Scientist: The target is the response regulator receiver modulated metal dependent phosphohydrolase from Candidatus Dojkabacteria, possibly just one domain of it.

Target sequence: MSKDSNAVLIIEDEKDLLEKHSEIIKSGGYYCINFASGQKGLEYLSKNKGVIDIVVLDLFMDGLDGLDVLRAIKANPSKYGELPVIILTTVASEAIIKEAFESGASSYLLKSQVEKGGLTEELAKYT

Starting minibinder: MKELLEKILMEIFEKIIEKYYNKFKNKEINEFQALKGMQVEAKKHLAIFKEIDKEYGYGMDFSKIRKFLENKLKEVVKKMEAQ

This is the structural model for those sequences.
Amino acid sequence: MSKDSNAVLIIEDEKDLLEKHSEIIKSGGYYCINFASGQKGLEYLSKNKGVIDIVVLDLFMDGLDGLDVLRAIKANPSKYGELPVIILTTVASEAIIKEAFESGASSYLLKSQVEKGGLTEELAKYT
Amino acid sequence: MKELLEKILMEIFEKIIEKYYNKFKNKEINEFQALKGMQVEAKKHLAIFKEIDKEYGYGMDFSKIRKFLENKLKEVVKKMEAQ
């Protein structure tokens, strides 16, 4: 649940999943802004500092992948803002978890847990 | 026809996963690079089959196909972590 209007940016290159996850975010009481491209997500953040409270980020994307986006955000807080980033991943492995947290991820969530209320529970930790 | 197309796509996923697992096993790429390659290439084929299904109306069950891929990815992660 949001504090009256928390805004979530979600980046997910599979459009059917992007739609589905965006609806889950909205049903949790959040404003949701979505992009199918890491580059467009970063462009939005740089032009709209202070609008987004939380980033939800798919890890494995073509082109600019989720680790690329995460690192860009965390290396450039003056450009993008100081944002918590929740990583979405299909599988959990020690290597994936280590890489995400070393790159500055705030937490991670399995995509299989999104429909079971896991995404809204995780978002609540940062609102 | 839908069952045949679904089987073909699942076989493509298995071949993609084996290709990247072999590169990982041969130390050409690390675990993250292997999982990225598997998922990115699988998504490209998934998009192609979705377009075919949209054009011809076979009624493919993409939810089942995604679950198959997820299960195979979990299996290969266990194999890579055991290395």
């Amino acid at each position: 649940m949001s504090k009256d209007s928390n805004a979530v940016l979600i980046i997910e290159d599979e459009k059917d999943l992007l739609e589905k996850h965006s609806e889950i975010i909205k049903s949790g009481g959040y404003y949701c802004i979505n992009f199918a491209s890491g580059q467009k997500g970063l462009e939005y953040l740089s032009k709209n500092k202070g609008v987004i409270d939380i980033v939800v980020l798919d890890l494995f994307m073509d082109g600019l992948d989720g680790l690329d986006v995460l690192r860009a955000i965390k290396a450039n807080p003056s450009k993008y803002g100081e944002l918590p980033v929740i990583i979405l991943t299909t599988v959990a492995s020690e290597a994936i978890i280590k890489e995400a947290f070393e790159s500055g991820a705030s937490s991670y969530l399995l995509k299989s847990q999104v429909e079971k209320g896991g995404l809204t529970e995780e978002l609540a930790k940062y609102t | 026809m839908k069952e045949l197309l679904e089987k073909i796509l699942m076989e493509i996923f298995e071949k993609i996963i084996e290709k990247y697992y072999n590169k990982f096993k041969n130390k050409e790429i690390n675990e993250f690079q292997a999982l990225k390659g598997m998922q990115v290439e699988a998504k490209k084929h998934l998009a192609i089959f979705k377009e075919i299904d949209k054009e011809y109306g076979y009624g493919m069950d993409f939810s089942k196909i995604r679950k198959f891929l997820e299960n195979k990815l979990k299996e290969v992660v266990k194999k890579m972590e055991a290395q």

Colleague: All the structures and binding outcomes we discuss are computed predictions rather than measurements.

Scientist: The first round puts E31A in the binder's second helix and V77Y in its third. What happens?

Colleague: The variant ranks far lower than the start. E31 hydrogen-bonds to the target's S93 and rests against A95, while V77 packs against the target's V91 and S93. Alanine cannot make that bond, and tyrosine may be too bulky. The variant has no reliable placement on the target, so neither explanation can be checked.

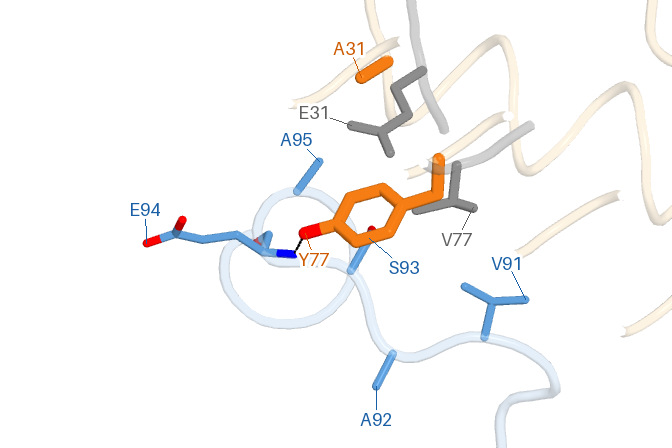
V77Y and E31A near target residues V91, S93 and A95, with old side chains gray, new ones orange and target residues blue. Here and below, any dashes link polar atoms that lie close in one sampled model; the text goes by what most predictions agree on, which may be fewer bonds.

Scientist: What about F32N with Q39R, both in the second helix?

Colleague: They are predicted to be severely damaging, leaving no dependable binding geometry. F32 lies against the target's hydrophobic L59, F60 and L67, and Q39 touches F60 and hydrogen-bonds to T90. A small polar asparagine and a charged arginine probably suit this oily patch poorly.

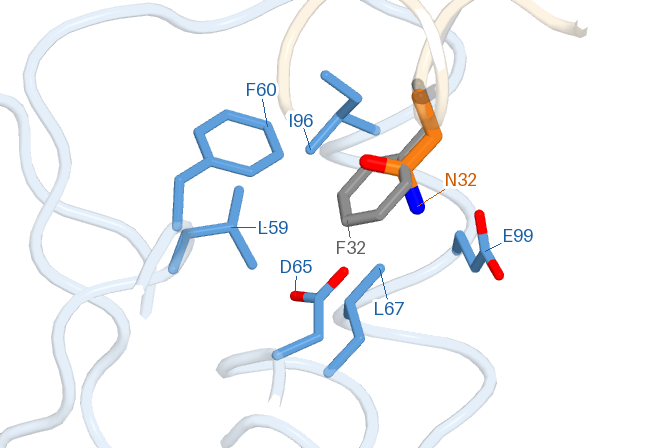
F32N beside target residues L59, F60 and L67.

Scientist: And F32W with L46F, farther along that helix?

Colleague: The ranking is essentially unchanged, so we keep the start. Tryptophan retains the contacts with the target's L59, F60 and L67 and also reaches I96, suggesting room for a larger ring. Either residue at binder position 46 only grazes the target's E14.

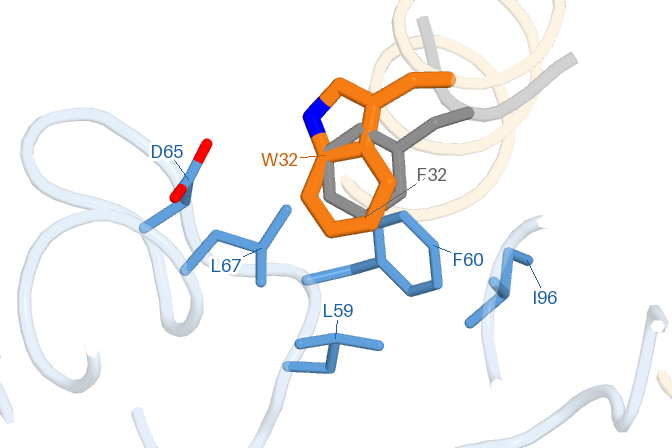
F32W among target residues L59, F60, L67 and I96.

Scientist: Suppose F32W comes with K36I and, in the third helix, E81S.

Colleague: That scores below the start. W32 again covers the hydrophobic patch. I36 still touches the target's F60 and D65, but cannot form the lysine's salt bridge with D65. S81 removes a negative charge near the target's E94 and merely brushes S93, while the binder's K43 stops packing against the target's E14. The lost bridge is a plausible cause, though it is not isolated.

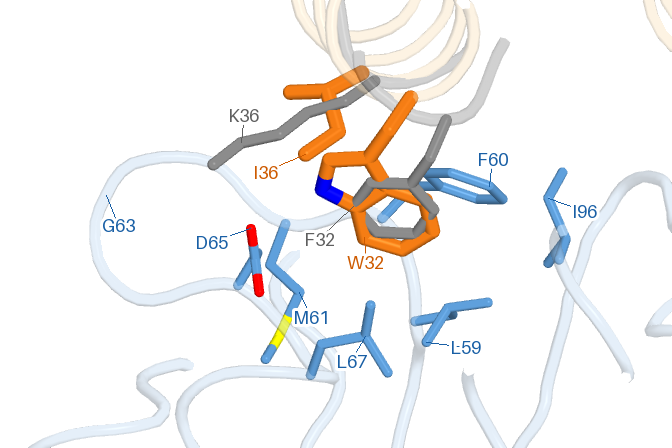
F32W and K36I with target residues F60, D65, L67 and I96.

Scientist: How does F32Q fare alongside E70K in the third helix?

Colleague: The modelled interface deteriorates sharply, and the binder finds no convincing position. Glutamine removes the ring from the target's hydrophobic patch, echoing the asparagine result. But E70K also reverses a charge next to the target's T90, so either could be responsible.

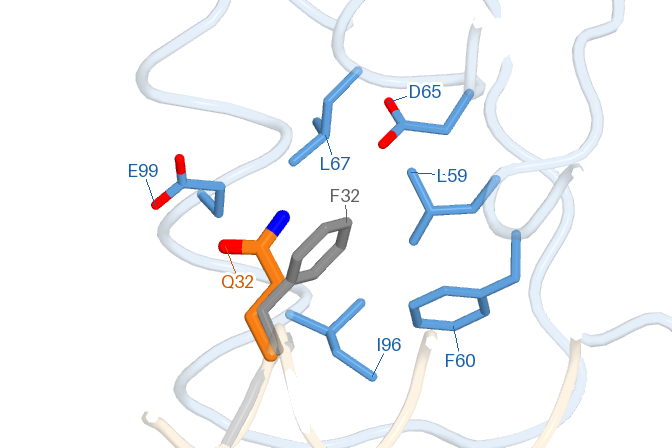
F32Q laid onto the earlier design's pose, near target residues L59, F60 and L67.

Scientist: Next are Y58F, in a binder loop, and R66F, in the third helix.

Colleague: The modelled interaction gets weaker. Binder position 58 has no persistent target contact either way. R66, however, forms salt bridges with the target's E14 and D16 and packs against L17, and phenylalanine keeps none of this. The binder's K50 picks up a bridge to E14, while K43 loses its packing there. I infer that this acidic patch favors arginine's charge.

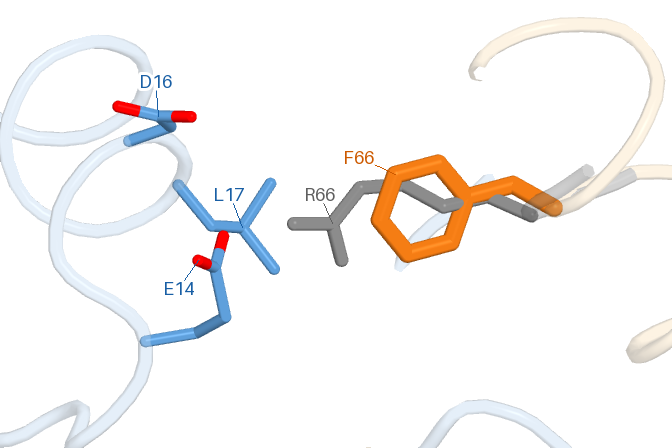
R66F near target residues E14, D16 and L17.

Scientist: What if the binder takes E31R and E81R?

Colleague: It ranks far below the start, with no trustworthy docked arrangement. Arginine at 81 might seem attractive, since it replaces a glutamate near the target's negative E94. But the pair also removes the glutamate that hydrogen-bonds to the target's S93, and that loss could mask any benefit.

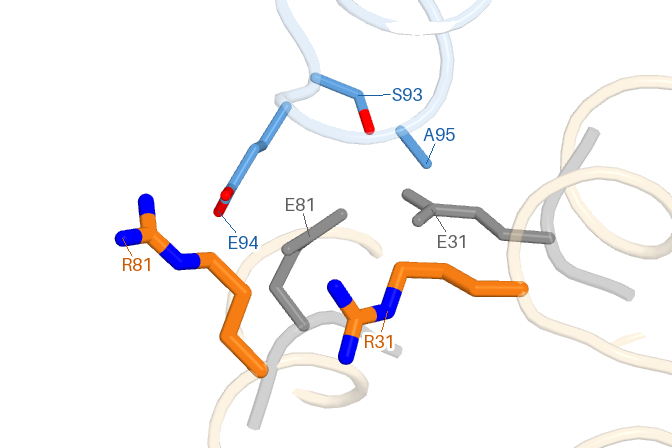
E81R and E31R near target residues S93, E94 and A95.

Scientist: What do F32Y and Q39M do together?

Colleague: The modelled interface improves, and this becomes the current lead. Y32 keeps a ring against the target's L59, F60 and L67, and its hydroxyl adds a hydrogen bond to D65. M39 trades the hydrogen bond to the target's T90 for packing, while still touching F60. Both look suited to a hydrophobic patch with a polar rim, and I cannot divide the credit.

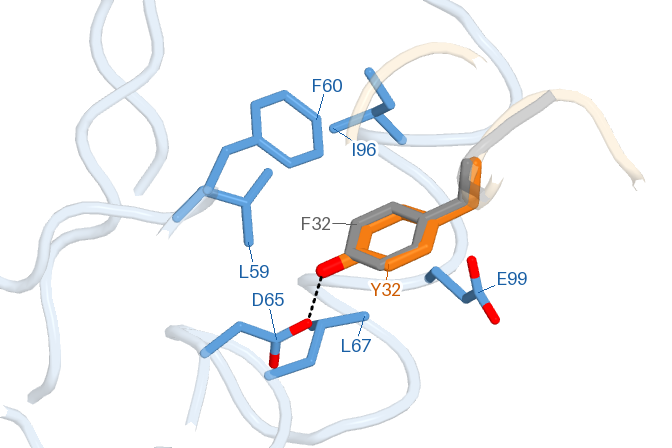
F32Y with target residues L59, F60, D65 and L67.

Scientist: From there, how about M39V and L46I?

Colleague: They score above the current lead, and both are carried forward. V39 touches the target's F60 and T90 as methionine did, and I46 still only skims E14. The binder's Y32 and E70 even lose packing with the target's L59 and T90, respectively. Valine is smaller and less flexible, but the contacts don't explain the gain.

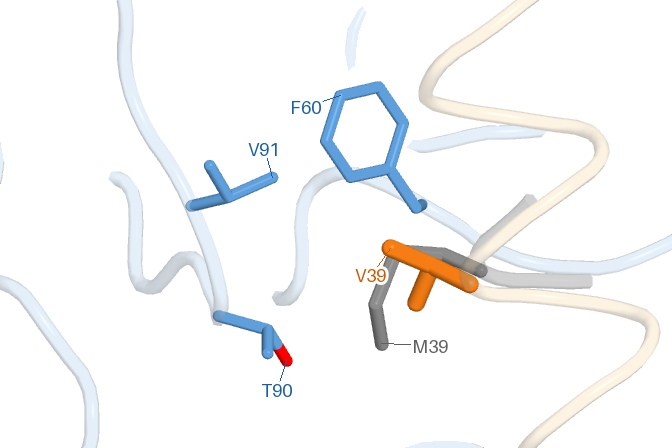
M39V beside target residues F60, T90 and V91.

Scientist: The next round combines Y32F, R66Y and Q83N at the binder's tail.

Colleague: That ranks lower than the current lead. F32 packs well, reaching the target's L59 again, but cannot hydrogen-bond to D65. Y66 hydrogen-bonds to the target's E14 and touches L17, yet gives up the salt bridges to E14 and D16. Binder position 83 stays clear of the target. New links from the binder's K43 to the target's E12, and from E81 to S93, apparently don't compensate.

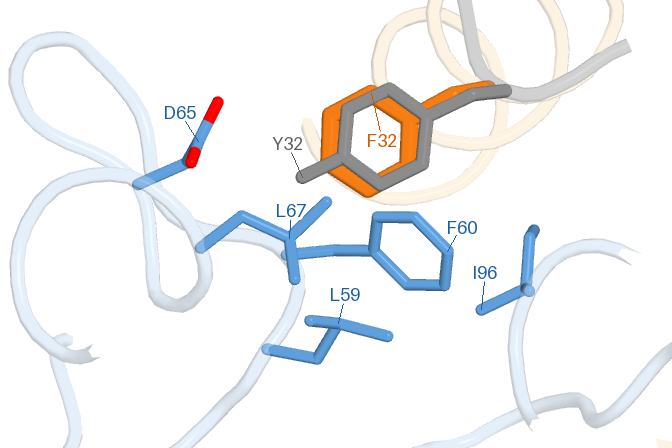
Y32F against target residues L59, F60, D65 and I96.

Scientist: And Y32F and R66Y with L35I, in the second helix?

Colleague: This combination is predicted to be damaging. The same hydrogen bond and salt bridges disappear. L35 packs against the target's F60, V91 and I96, whereas isoleucine, branched nearer the backbone, misses V91. With the other substitutions present, its own effect is unclear.

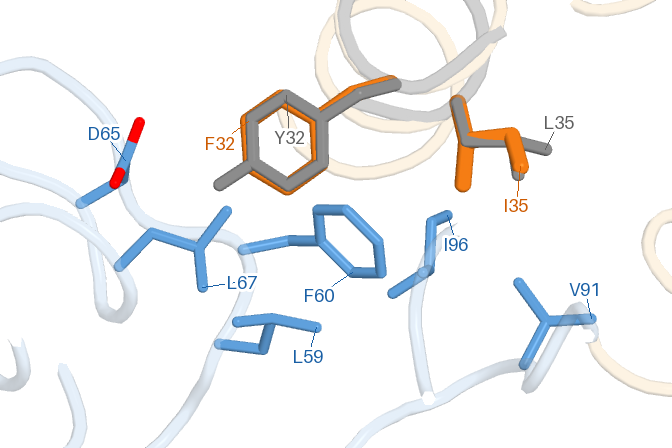
Y32F and L35I with target residues F60, D65, V91 and I96.

Scientist: What about Y32F and R66Y with V39M?

Colleague: The modelled interaction again gets weaker. Methionine touches the target's F60 and T90 as valine does, and the binder's K36 gains a hydrogen bond to the backbone of the target's G63. The shared pair is the likely problem in these rounds, since it removes polar links to the target's D65 and D16, but its members are never separated.

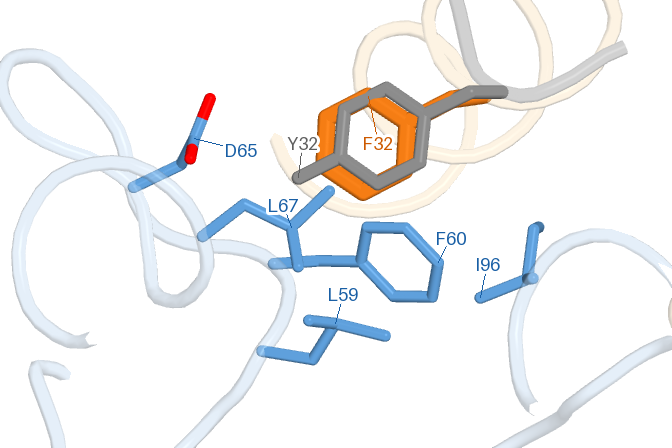
Y32F near target residues F60, D65 and L67.

Scientist: How do K36P, I46V and E70S come out?

Colleague: They score far below the current lead, and the complex cannot be placed reliably. Proline removes the salt bridge to the target's D65 and probably disrupts the second helix. Serine may be too short for the hydrogen bond E70 now makes to the target's S112. I46 has little contact to lose, so proline is my main suspect.

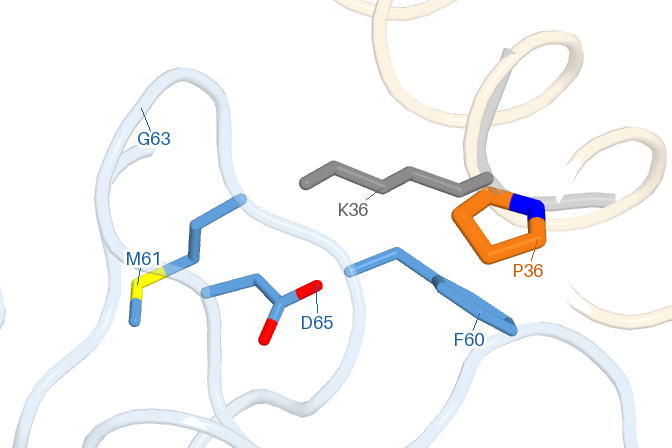
K36P laid onto the earlier design's pose, near target residues F60 and D65.

Scientist: Then S63D and E70Q, both in the third helix?

Colleague: They are predicted to be tolerated, with no real change in rank, and are not kept. Serine at 63 makes no lasting target contact, whereas aspartate forms a salt bridge with the target's K20. Q70 packs against the target's T90 instead of hydrogen-bonding to S112. A new salt bridge need not bring an overall gain.

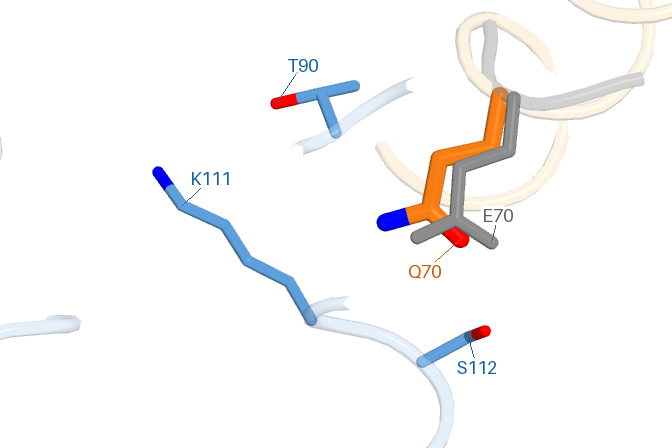
E70Q near target residues T90, K111 and S112.

Scientist: What if E70Q comes with K50I in the second helix and M80I in the third?

Colleague: The set is predicted to be advantageous and becomes the current lead. Here Q70 keeps the hydrogen bond to the target's S112 without carrying a charge. I50 gives up a salt bridge and only brushes the target's D16, and neither residue at 80 engages the target consistently. The binder's E81 gains packing against the target's S93. These contacts don't clearly account for the improvement.

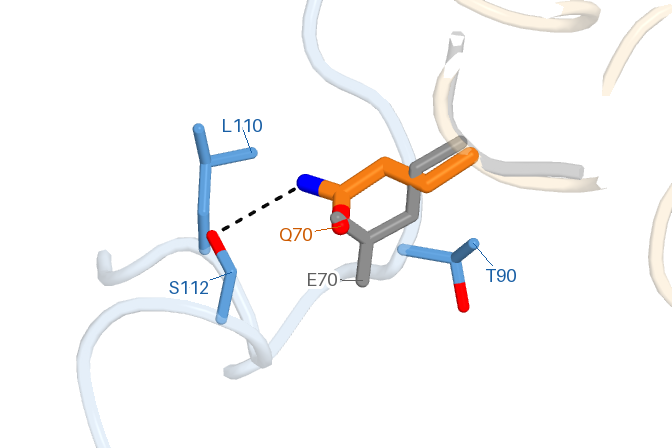
E70Q with target residues T90, L110 and S112.

Scientist: How does the binder respond to L35G, V40A and E81Y?

Colleague: The modelled interface deteriorates greatly. Glycine loses leucine's packing against the target's I96 and hardly reaches F60, and it also tends to destabilize helices. Alanine at 40, in the same helix, loses valine's contacts with the target's M61 and D62. Y81 packs against the target's S93 and E94 and hydrogen-bonds to the backbone of A95, but that and new contacts elsewhere seem unable to offset the hollowed-out center.

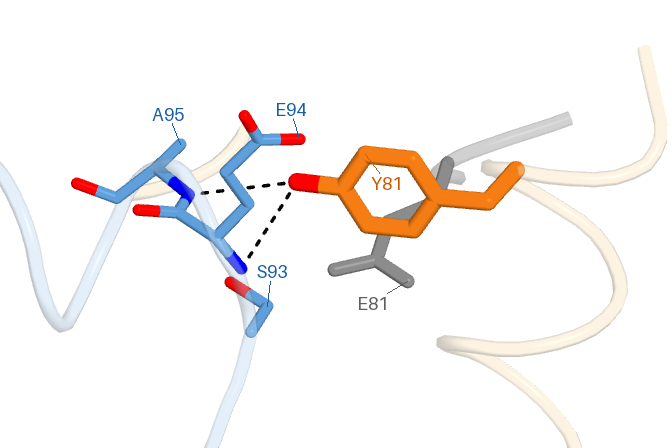
E81Y beside target residues S93, E94 and A95.

Scientist: And E31K with L73E, in the third helix?

Colleague: That ranks much lower. K31 loses the hydrogen bond to the target's S93 and makes only glancing contact. E73 hydrogen-bonds to the target's T90, but replaces leucine's packing against V91 and puts a charge beside that nonpolar residue. The binder's K36 and Q70 also lose their links to the target's D65 and S112. Either substitution could be the cause.

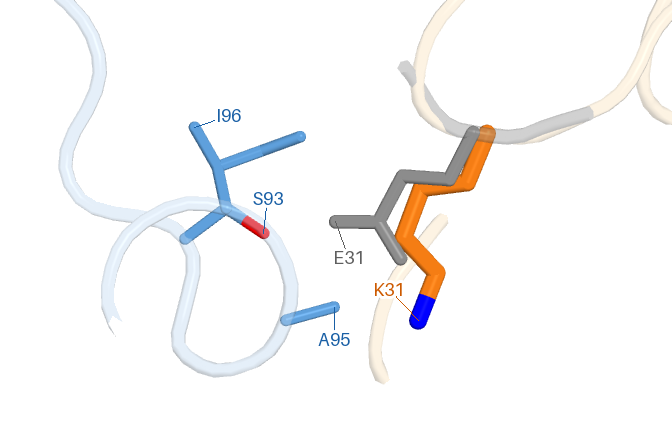
E31K near target residues S93, A95 and I96.

Scientist: Which design is best overall?

Colleague: The one from round fifteen, carrying F32Y, Q39V, L46I, K50I, E70Q and M80I. It ranks far above the start, and its interface is predicted with confidence.

Final sequence: MKELLEKILMEIFEKIIEKYYNKFKNKEINEYQALKGMVVEAKKHIAIFIEIDKEYGYGMDFSKIRKFLQNKLKEVVKKIEAQ

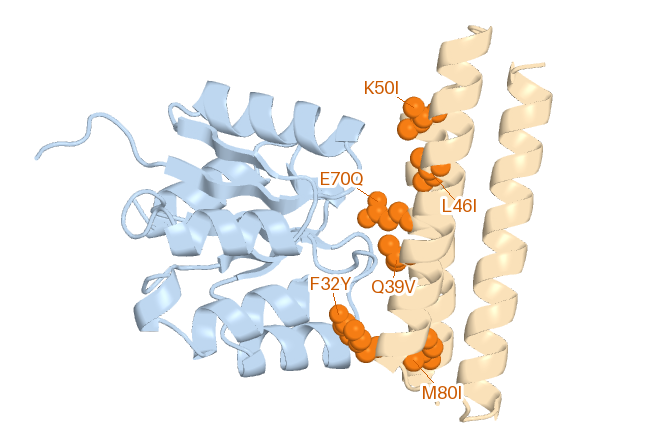
The whole final complex, with the target pale blue, the binder pale orange and side chains that differ from the start as orange spheres.

Scientist: So what does this target want from a binder?

Colleague: The predictions favor a hydrophobic center around the target's F60, L67 and I96. That means an aromatic ring at binder position 32, preferably a tyrosine that also reaches the target's D65, with leucine at 35 and a compact nonpolar residue at 39. The binder's V40, L73 and V77 extend the packing to the target's M61, V91 and S93.

Around that center, they favor positive binder residues facing target acids: K36 with D65, K43 with D13 and D58, K44 with D62, and R66 with E14 and D16. K43 and K44 are never varied, so their case rests on contacts alone, and the bridge from K50 appears dispensable. The binder's E31 and Q70 supply hydrogen bonds to the target's S93 and S112.

The predictions disfavor designs that replace E31, put a polar amide at 32, swap R66 for an aromatic residue, add a charge at 39 or 73, or introduce glycine or proline into the second helix. Since substitutions always come in groups, each of these preferences is an inference.